Researcher: The target is a bacterial GIY-YIG domain-containing protein, possibly just one domain of it. Its binding site spans strands, flanking helices and loops.

Target sequence: MWLVYIVECADKSLYTGVTSDLEKRMAAHAAGKGAKYTKPRRPLILRYTETVASRGDALRREAAIKSLNRSGKLTLIDSYKQQAVSLT

The starting design, a 68-residue minibinder: SEEELADAYWRIILAMMDAMLNELKRAFKTLSGEERRRAFRRITRRFNRMMFAATERYERELERLAAQ

Here is the predicted structure of the unmutated complex.
């Protein structure tokens, strides 16, 4: 299983990543060994996750999300949040 | 402290993620076709609900800390 995720950094910027092991990836970010972008911008808030079965599909999805501007990423996060709520 | 709040938050997120991934792995092994797709949607949606609740709590705690 692969995870595509968005974290919000302390400066409110949005970082998109992909991993097969979120615990290892988040520990690397916390220890300052993660992405160069997030290292000086801790603490991080998880805003979006998507599980993908194949690595190839996960990488394509990551690229698609990275190509969105900030407004597009926020729209994706909001629709994801509303899906979690809408089943009542 | 801010670091302690962040550590607690990420411990909760990672624990919920691990539980979700274990459920998804079991569904993958035991189900197929549309039945598997429905299980995946149910499992991931439950995780999303819990993740948003934990994140809102964390944001409120960060706001309280910043107001001090």
């Amino acid at each position: 299983m692969w995870l595509v995720y968005i974290v919000e950094c302390a400066d409110k910027s949005l970082y998109t990543g992909v991993t097969s092991d979120l615990e290892k990836r988040m520990a690397a970010h916390a220890a300052g060994k993660g992405a160069k972008y997030t290292k000086p911008r801790r603490p991080l808030i998880l805003r979006y996750t998507e599980t993908v079965a194949s690595r190839g599909d996960a990488l394509r999805r990551e690229a698609a999300i990275k190509s969105l501007n900030r407004s597009g990423k926020l729209t994706l996060i909001d629709s994801y949040k509303q899906q979690a709520v809408s089943l009542t | 402290s801010e670091e302690e709040l962040a550590d607690a938050y990420w411990r909760i997120i990672l624990a919920m993620m691990d539980a979700m991934l274990n459920e998804l792995k079991r569904a993958f092994k035991t189900l197929s076709g549309e039945e598997r797709r429905r299980a995946f949607r149910r499992i991931t949606r439950r995780f999303n609900r819990m993740m948003f609740a934990a994140t809102e709590r964390y944001e409120r705690e960060l706001e309280r800390l910043a107001a001090q």

Modeller: Every structure and effect on binding here is a prediction, presumably a reasonable guess, and none is measured.

Researcher: What does Tyr9Ser do, in the binder's first helix?

Modeller: It is predicted to be strongly deleterious. Tyr9 rests against target Ile45 and hydrogen-bonds to the backbone of target Leu46. With serine, probably too short for either job, the binder has no reliable placement.

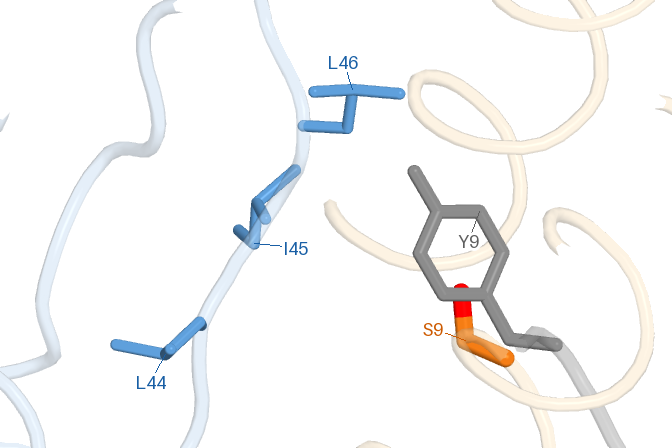
Tyr9Ser beside target Leu44, Ile45 and Leu46, with the old side chain gray, the new one orange and target residues blue. Throughout, dashed lines are the polar contacts of just the one model drawn; the discussion ignores those that don't recur across predictions.

Researcher: And Met20Val, further along that helix?

Modeller: It comes out behind in the prediction. Met20 grazes target Leu3 and Thr51, while valine makes no lasting contact and generally suits helices less. Binder Glu56 also loses its salt bridge to target Lys81.

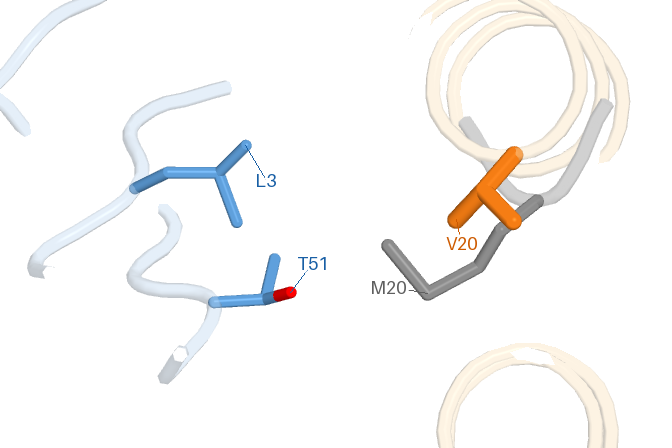
Met20Val beside target Leu3 and Thr51.

Researcher: What about Ala6Tyr, near the binder's N-terminus?

Modeller: It is computed to be favorable and gives the new working design. Alanine hardly reaches target Pro43. Tyrosine lies against target Ala30, Pro43 and Leu44 and hydrogen-bonds to that leucine's backbone, so its reach probably explains the gain.

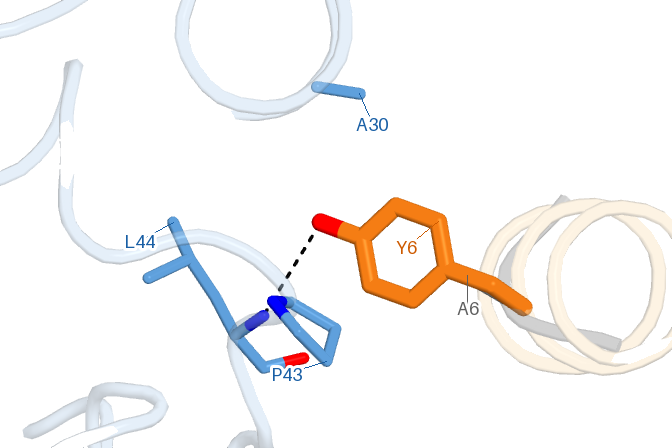
Ala6Tyr with target Ala30, Pro43 and Leu44.

Researcher: How does Tyr9Ile/Ile13Thr/Asn48Arg/Glu56Gly fare, across both helices?

Modeller: This variant is expected to be a much weaker binder, and its placement is uncertain. It replaces Tyr9 with its backbone bond, Ile13 near target Leu46, Asn48 bonded to target Tyr80, and Glu56 paired with target Lys81. Losing Tyr9 is a plausible cause, though not isolated here.

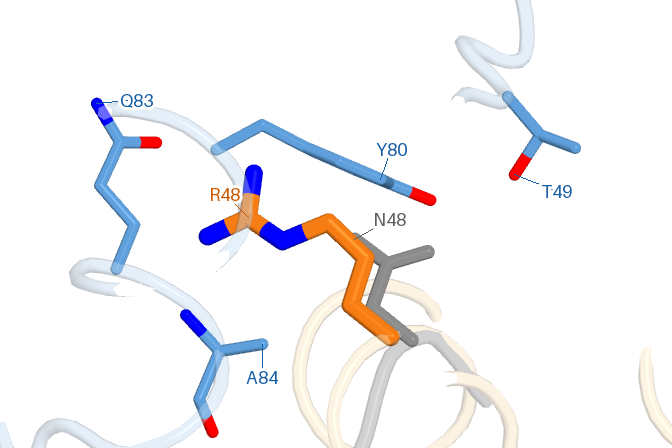
Asn48Arg, with the variant laid onto the earlier pose, near target Thr49, Tyr80, Gln83 and Ala84.

Researcher: And Asp7Ala, in the first helix?

Modeller: It underperforms in silico. Neither side chain holds a target contact. Distant binder Phe47 leaves target Thr49, but nothing local explains the result.

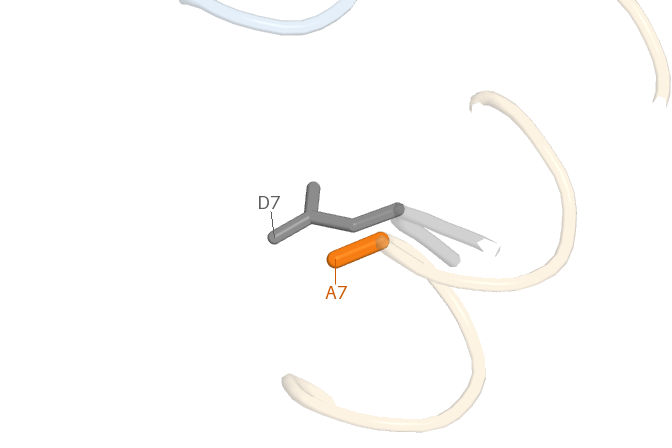
Asp7Ala, with no target residue close enough to draw.

Researcher: What follows from Asp18Ser/Leu21Met/Phe40His/Thr44Gln?

Modeller: The variant comes out ahead in the prediction and becomes the working design. Ser18 removes a negative charge near target Glu23, and Met21 touches target Trp2 as well as Met1. In the second helix, Phe40 lay against target Met1 and Thr44 skimmed target Thr51; both replacements hydrogen-bond to that threonine's backbone and side chain. Less repulsion and new bonds may both help, but the credit cannot be divided.

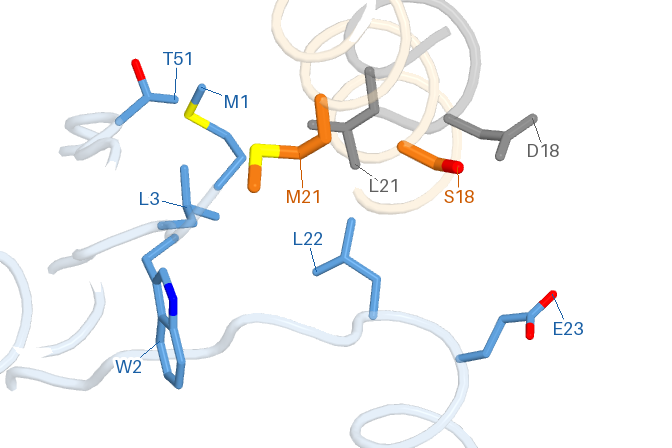
Leu21Met and Asp18Ser near target Met1, Trp2, Leu22 and Glu23.

Researcher: What about Met17Leu, midway along the first helix?

Modeller: It is predicted to be neutral, and Met17 stays. Methionine touches target Leu3, Leu22 and Leu46, of which leucine keeps only Leu22. Gains elsewhere, including binder Phe47 against target Thr49, may compensate.

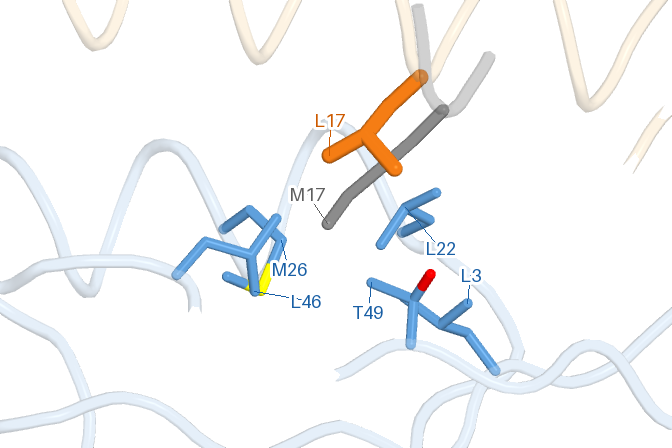
Met17Leu among target Leu3, Leu22 and Leu46.

Researcher: And Gln44Leu/Asn48Ser/Arg49Val/Phe52Gln, all in the second helix?

Modeller: That is computed to be highly unfavorable. The new side chains still meet target Thr51, Tyr80, Lys81 and Ala84. However, hydrogen bonds vanish from Gln44 to target Thr51 and from Asn48 to target Thr49 and Gln83, suggesting that this polar patch needs more than surface contact.

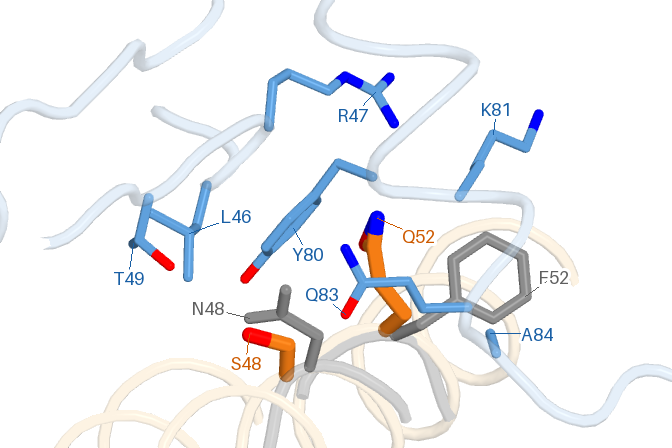
Phe52Gln and Asn48Ser near target Thr49, Tyr80, Lys81 and Gln83.

Researcher: How about Tyr6Met/Tyr9Leu/Trp10Phe/Ser18Tyr, in the first helix?

Modeller: It falls far behind in the prediction, with no dependable binding arrangement. Tyr6 and Trp10 hydrogen-bond to the target backbone at Leu44, and Tyr9 at Leu46. None of their replacement side chains can donate such a bond, a likely cause, although added bulk at position 18, near target Leu22, could contribute.

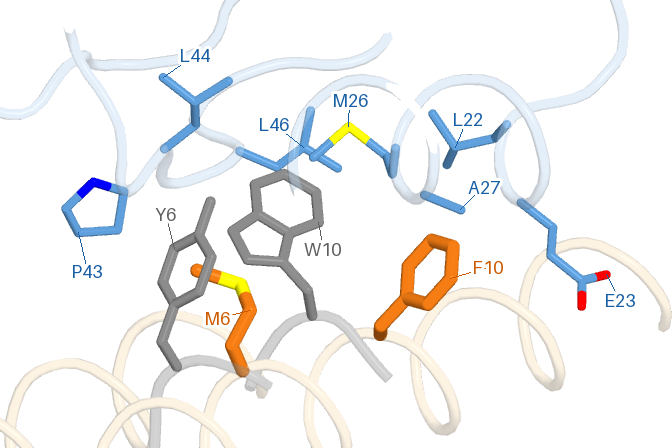
Trp10Phe and Tyr6Met near target Met26, Pro43, Leu44 and Leu46.

Researcher: What does Leu24Val do, later in that helix?

Modeller: It comes out about level in the prediction, so Leu24 stays. Leucine spans target Met1 and Thr51, while the shorter valine reaches only the methionine, a loss this design appears to tolerate.

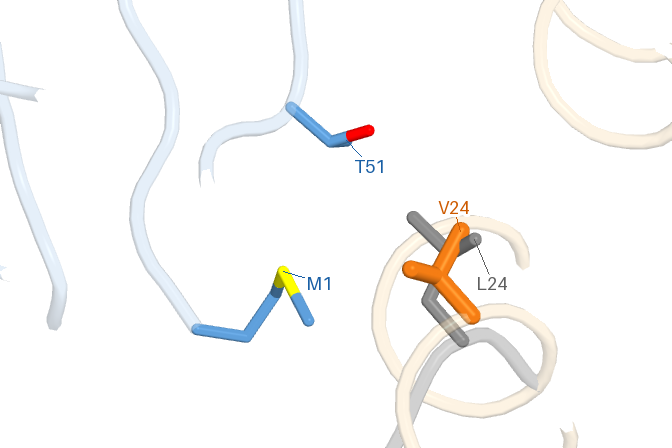
Leu24Val beside target Met1 and Thr51.

Researcher: And Leu24Tyr/Lys25Leu/Arg49Lys/Glu59Thr, on both helices?

Modeller: The variant is expected to be a weaker binder. Tyr24 adds a hydrogen bond to target Thr51, and Lys49 preserves contact with target Ala84. But position 25 loosens from target Met1, and Thr59 loses glutamate's salt bridge to target Arg47, which may outweigh the gain.

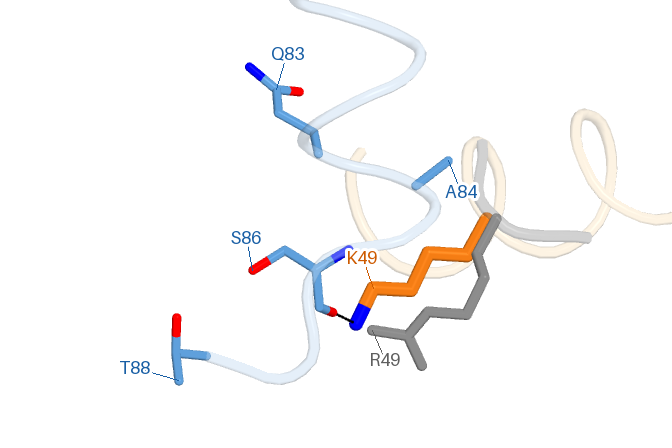
Arg49Lys near target Gln83, Ala84 and Thr88.

Researcher: What about Leu24Pro?

Modeller: It is predicted to be deleterious. Proline loses target Thr51 and only brushes target Met1. Binder Phe28 also leaves target Met1 and Ala53, and His40 loses its bond to the target backbone, perhaps because proline distorts the helix.

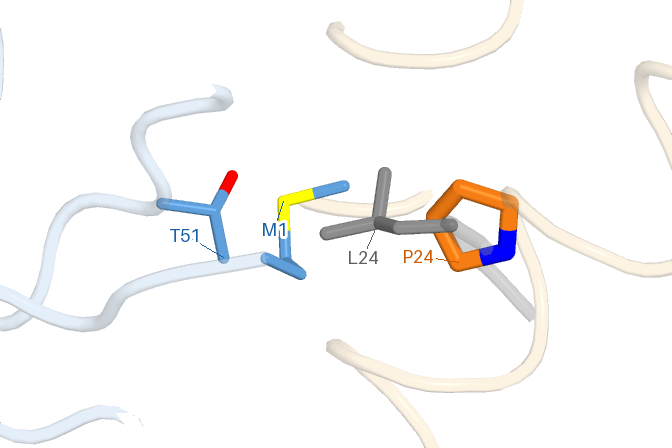
Leu24Pro beside target Met1 and Thr51.

Researcher: How does Asp7Ala/Phe28Glu/His40Ile/Tyr58His fare, with two edits per helix?

Modeller: It outperforms the working design in silico and replaces it. Glu28 gives up target Ala53 but stays against target Met1, adding a hydrogen bond to its backbone. Ile40 trades histidine's hydrogen bonds for nonpolar contact with target Met1 and Thr51. His58, like the tyrosine, only grazes the target, and Ala7 makes no lasting contact. Since Asp7Ala alone was unfavorable earlier, positions 28 and 40 are plausible contributors, though neither is isolated.

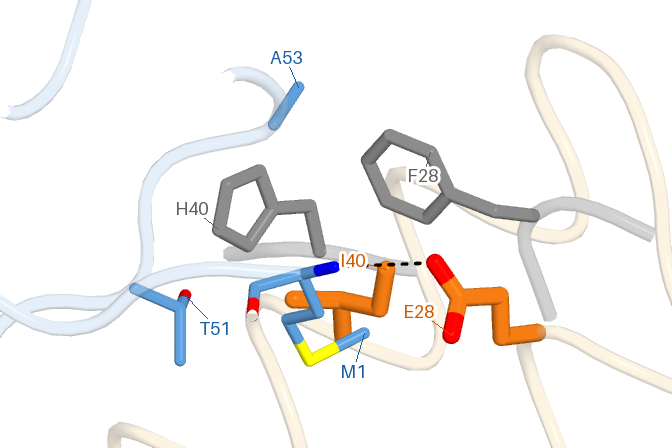
His40Ile and Phe28Glu with target Met1, Thr51 and Ala53.

Researcher: And Met17Phe/Asn48Thr/Met51Ala/Glu59Asp?

Modeller: This is expected to be a far weaker binder. Phe17 gains target Leu3 but loses target Glu23, Met26 and Leu46. In the second helix, Thr48 lacks asparagine's bonds to target Thr49, Ala51 no longer reaches target Leu46 and Arg47, and Asp59 drops the salt bridge to that arginine. Shortening three side chains that face one strand probably costs much of the grip.

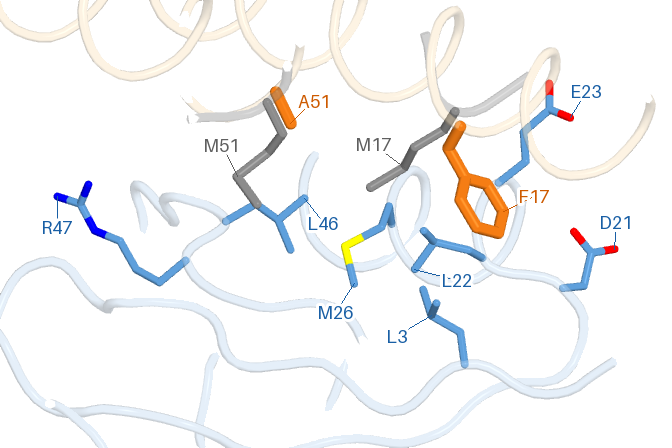
Met17Phe and Met51Ala among target Leu3, Leu22, Met26, Leu46 and Arg47.

Researcher: What does Leu24Val do in the present working design?

Modeller: Here it is computed to be strongly unfavorable. Valine again keeps target Met1 and loses target Thr51, but now Glu28's backbone bond and Ile40's contact with that methionine disappear too. These new neighbors may depend on leucine more than their predecessors did.

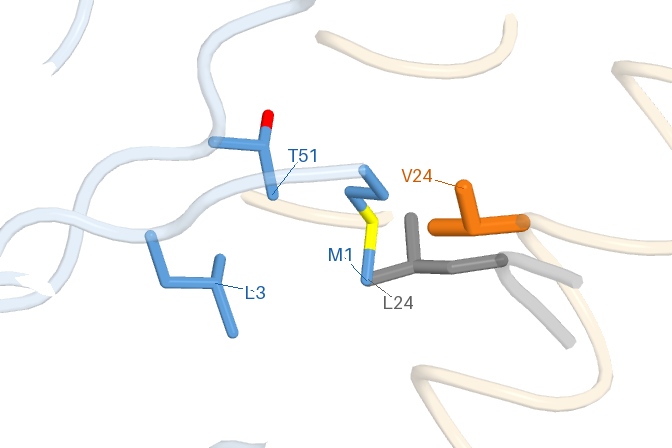
Leu24Val with target Met1, Leu3 and Thr51.

Researcher: How about Tyr6Glu/Leu14Gly/Phe47Tyr/Met51Ala, across both helices?

Modeller: It underperforms in silico, and the binder shifts. Glu6 keeps target Pro43 and bonds to the backbone of target Leu44. However, Gly14 gives up target Met26 and Ala27, Tyr47 loses target Leu46 and Thr49, and Ala51 loses target Leu46 and Arg47. A thinner hydrophobic core at the interface is a likely reason.

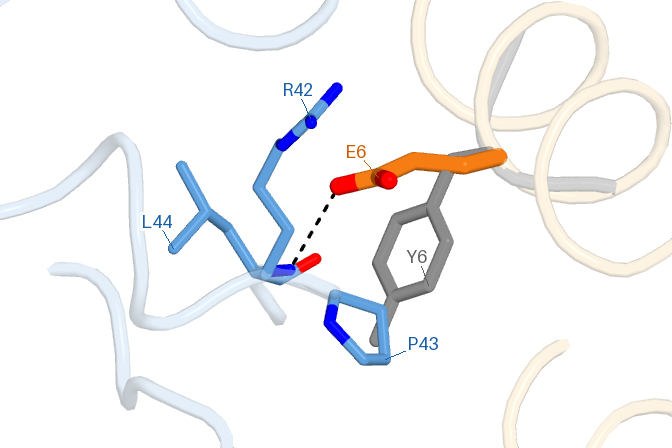
Tyr6Glu, with the old binder laid onto the new pose, near target Arg42, Pro43 and Leu44.

Researcher: And Thr55Ile, in the second helix?

Modeller: It is predicted to be neutral and is not kept. Both side chains touch target Ile45. Isoleucine swaps a hydrogen bond to the backbone of target Leu46 for contact with target Arg47, apparently an even trade.

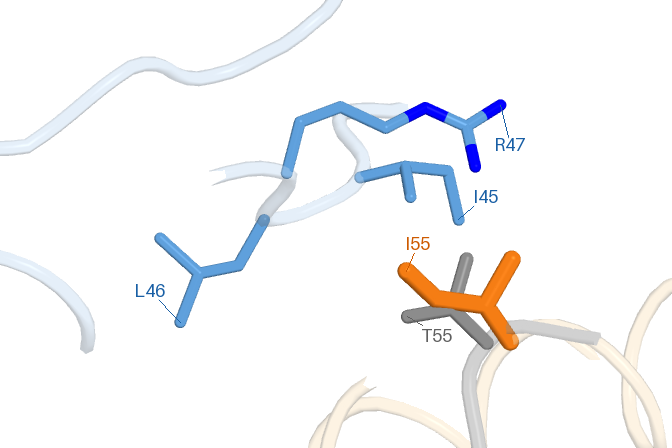
Thr55Ile beside target Ile45, Leu46 and Arg47.

Researcher: Which design is best overall?

Modeller: The working design carrying Ala6Tyr/Asp7Ala/Asp18Ser/Leu21Met/Phe28Glu/Phe40Ile/Thr44Gln/Tyr58His. It is expected to be a far stronger binder than the start, and its interface is confidently modelled.

Its sequence: SEEELYAAYWRIILAMMSAMMNELKRAEKTLSGEERRRAIRRIQRRFNRMMFAATERHERELERLAAQ

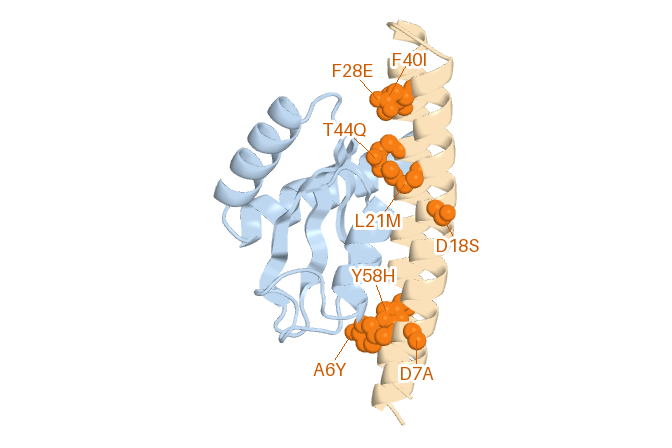
The whole final complex, with the target pale blue, the binder pale orange and side chains that differ from the start as orange spheres.

Researcher: So what does this target want from a binder?

Modeller: The predictions favor aromatic hydrogen-bond donors, binder Tyr9 and Trp10, against the target backbone at Leu44 and Leu46. Tyr6 helps nearby, although it ends up touching only target Pro43. They also favor sizeable hydrophobic side chains at binder positions 14, 17, 47 and 51, covering target Leu22, Met26 and Leu46.

The preferred polar partners are binder Gln44 and Asn48 for target Thr49 and Thr51, Glu56 and Glu59 for target Lys81 and Arg47 respectively, and uncharged Ser18 beside target Glu23. Around target Met1, binder Leu24, Glu28 and Ile40 appear to work as a set.

Many of these preferences rest on grouped edits. Within that limit, the predictions argue against removing backbone-bonding aromatics, shortening side chains that reach the target's strand, placing proline at binder position 24, or assuming that a neutral edit stays neutral once its neighbors change.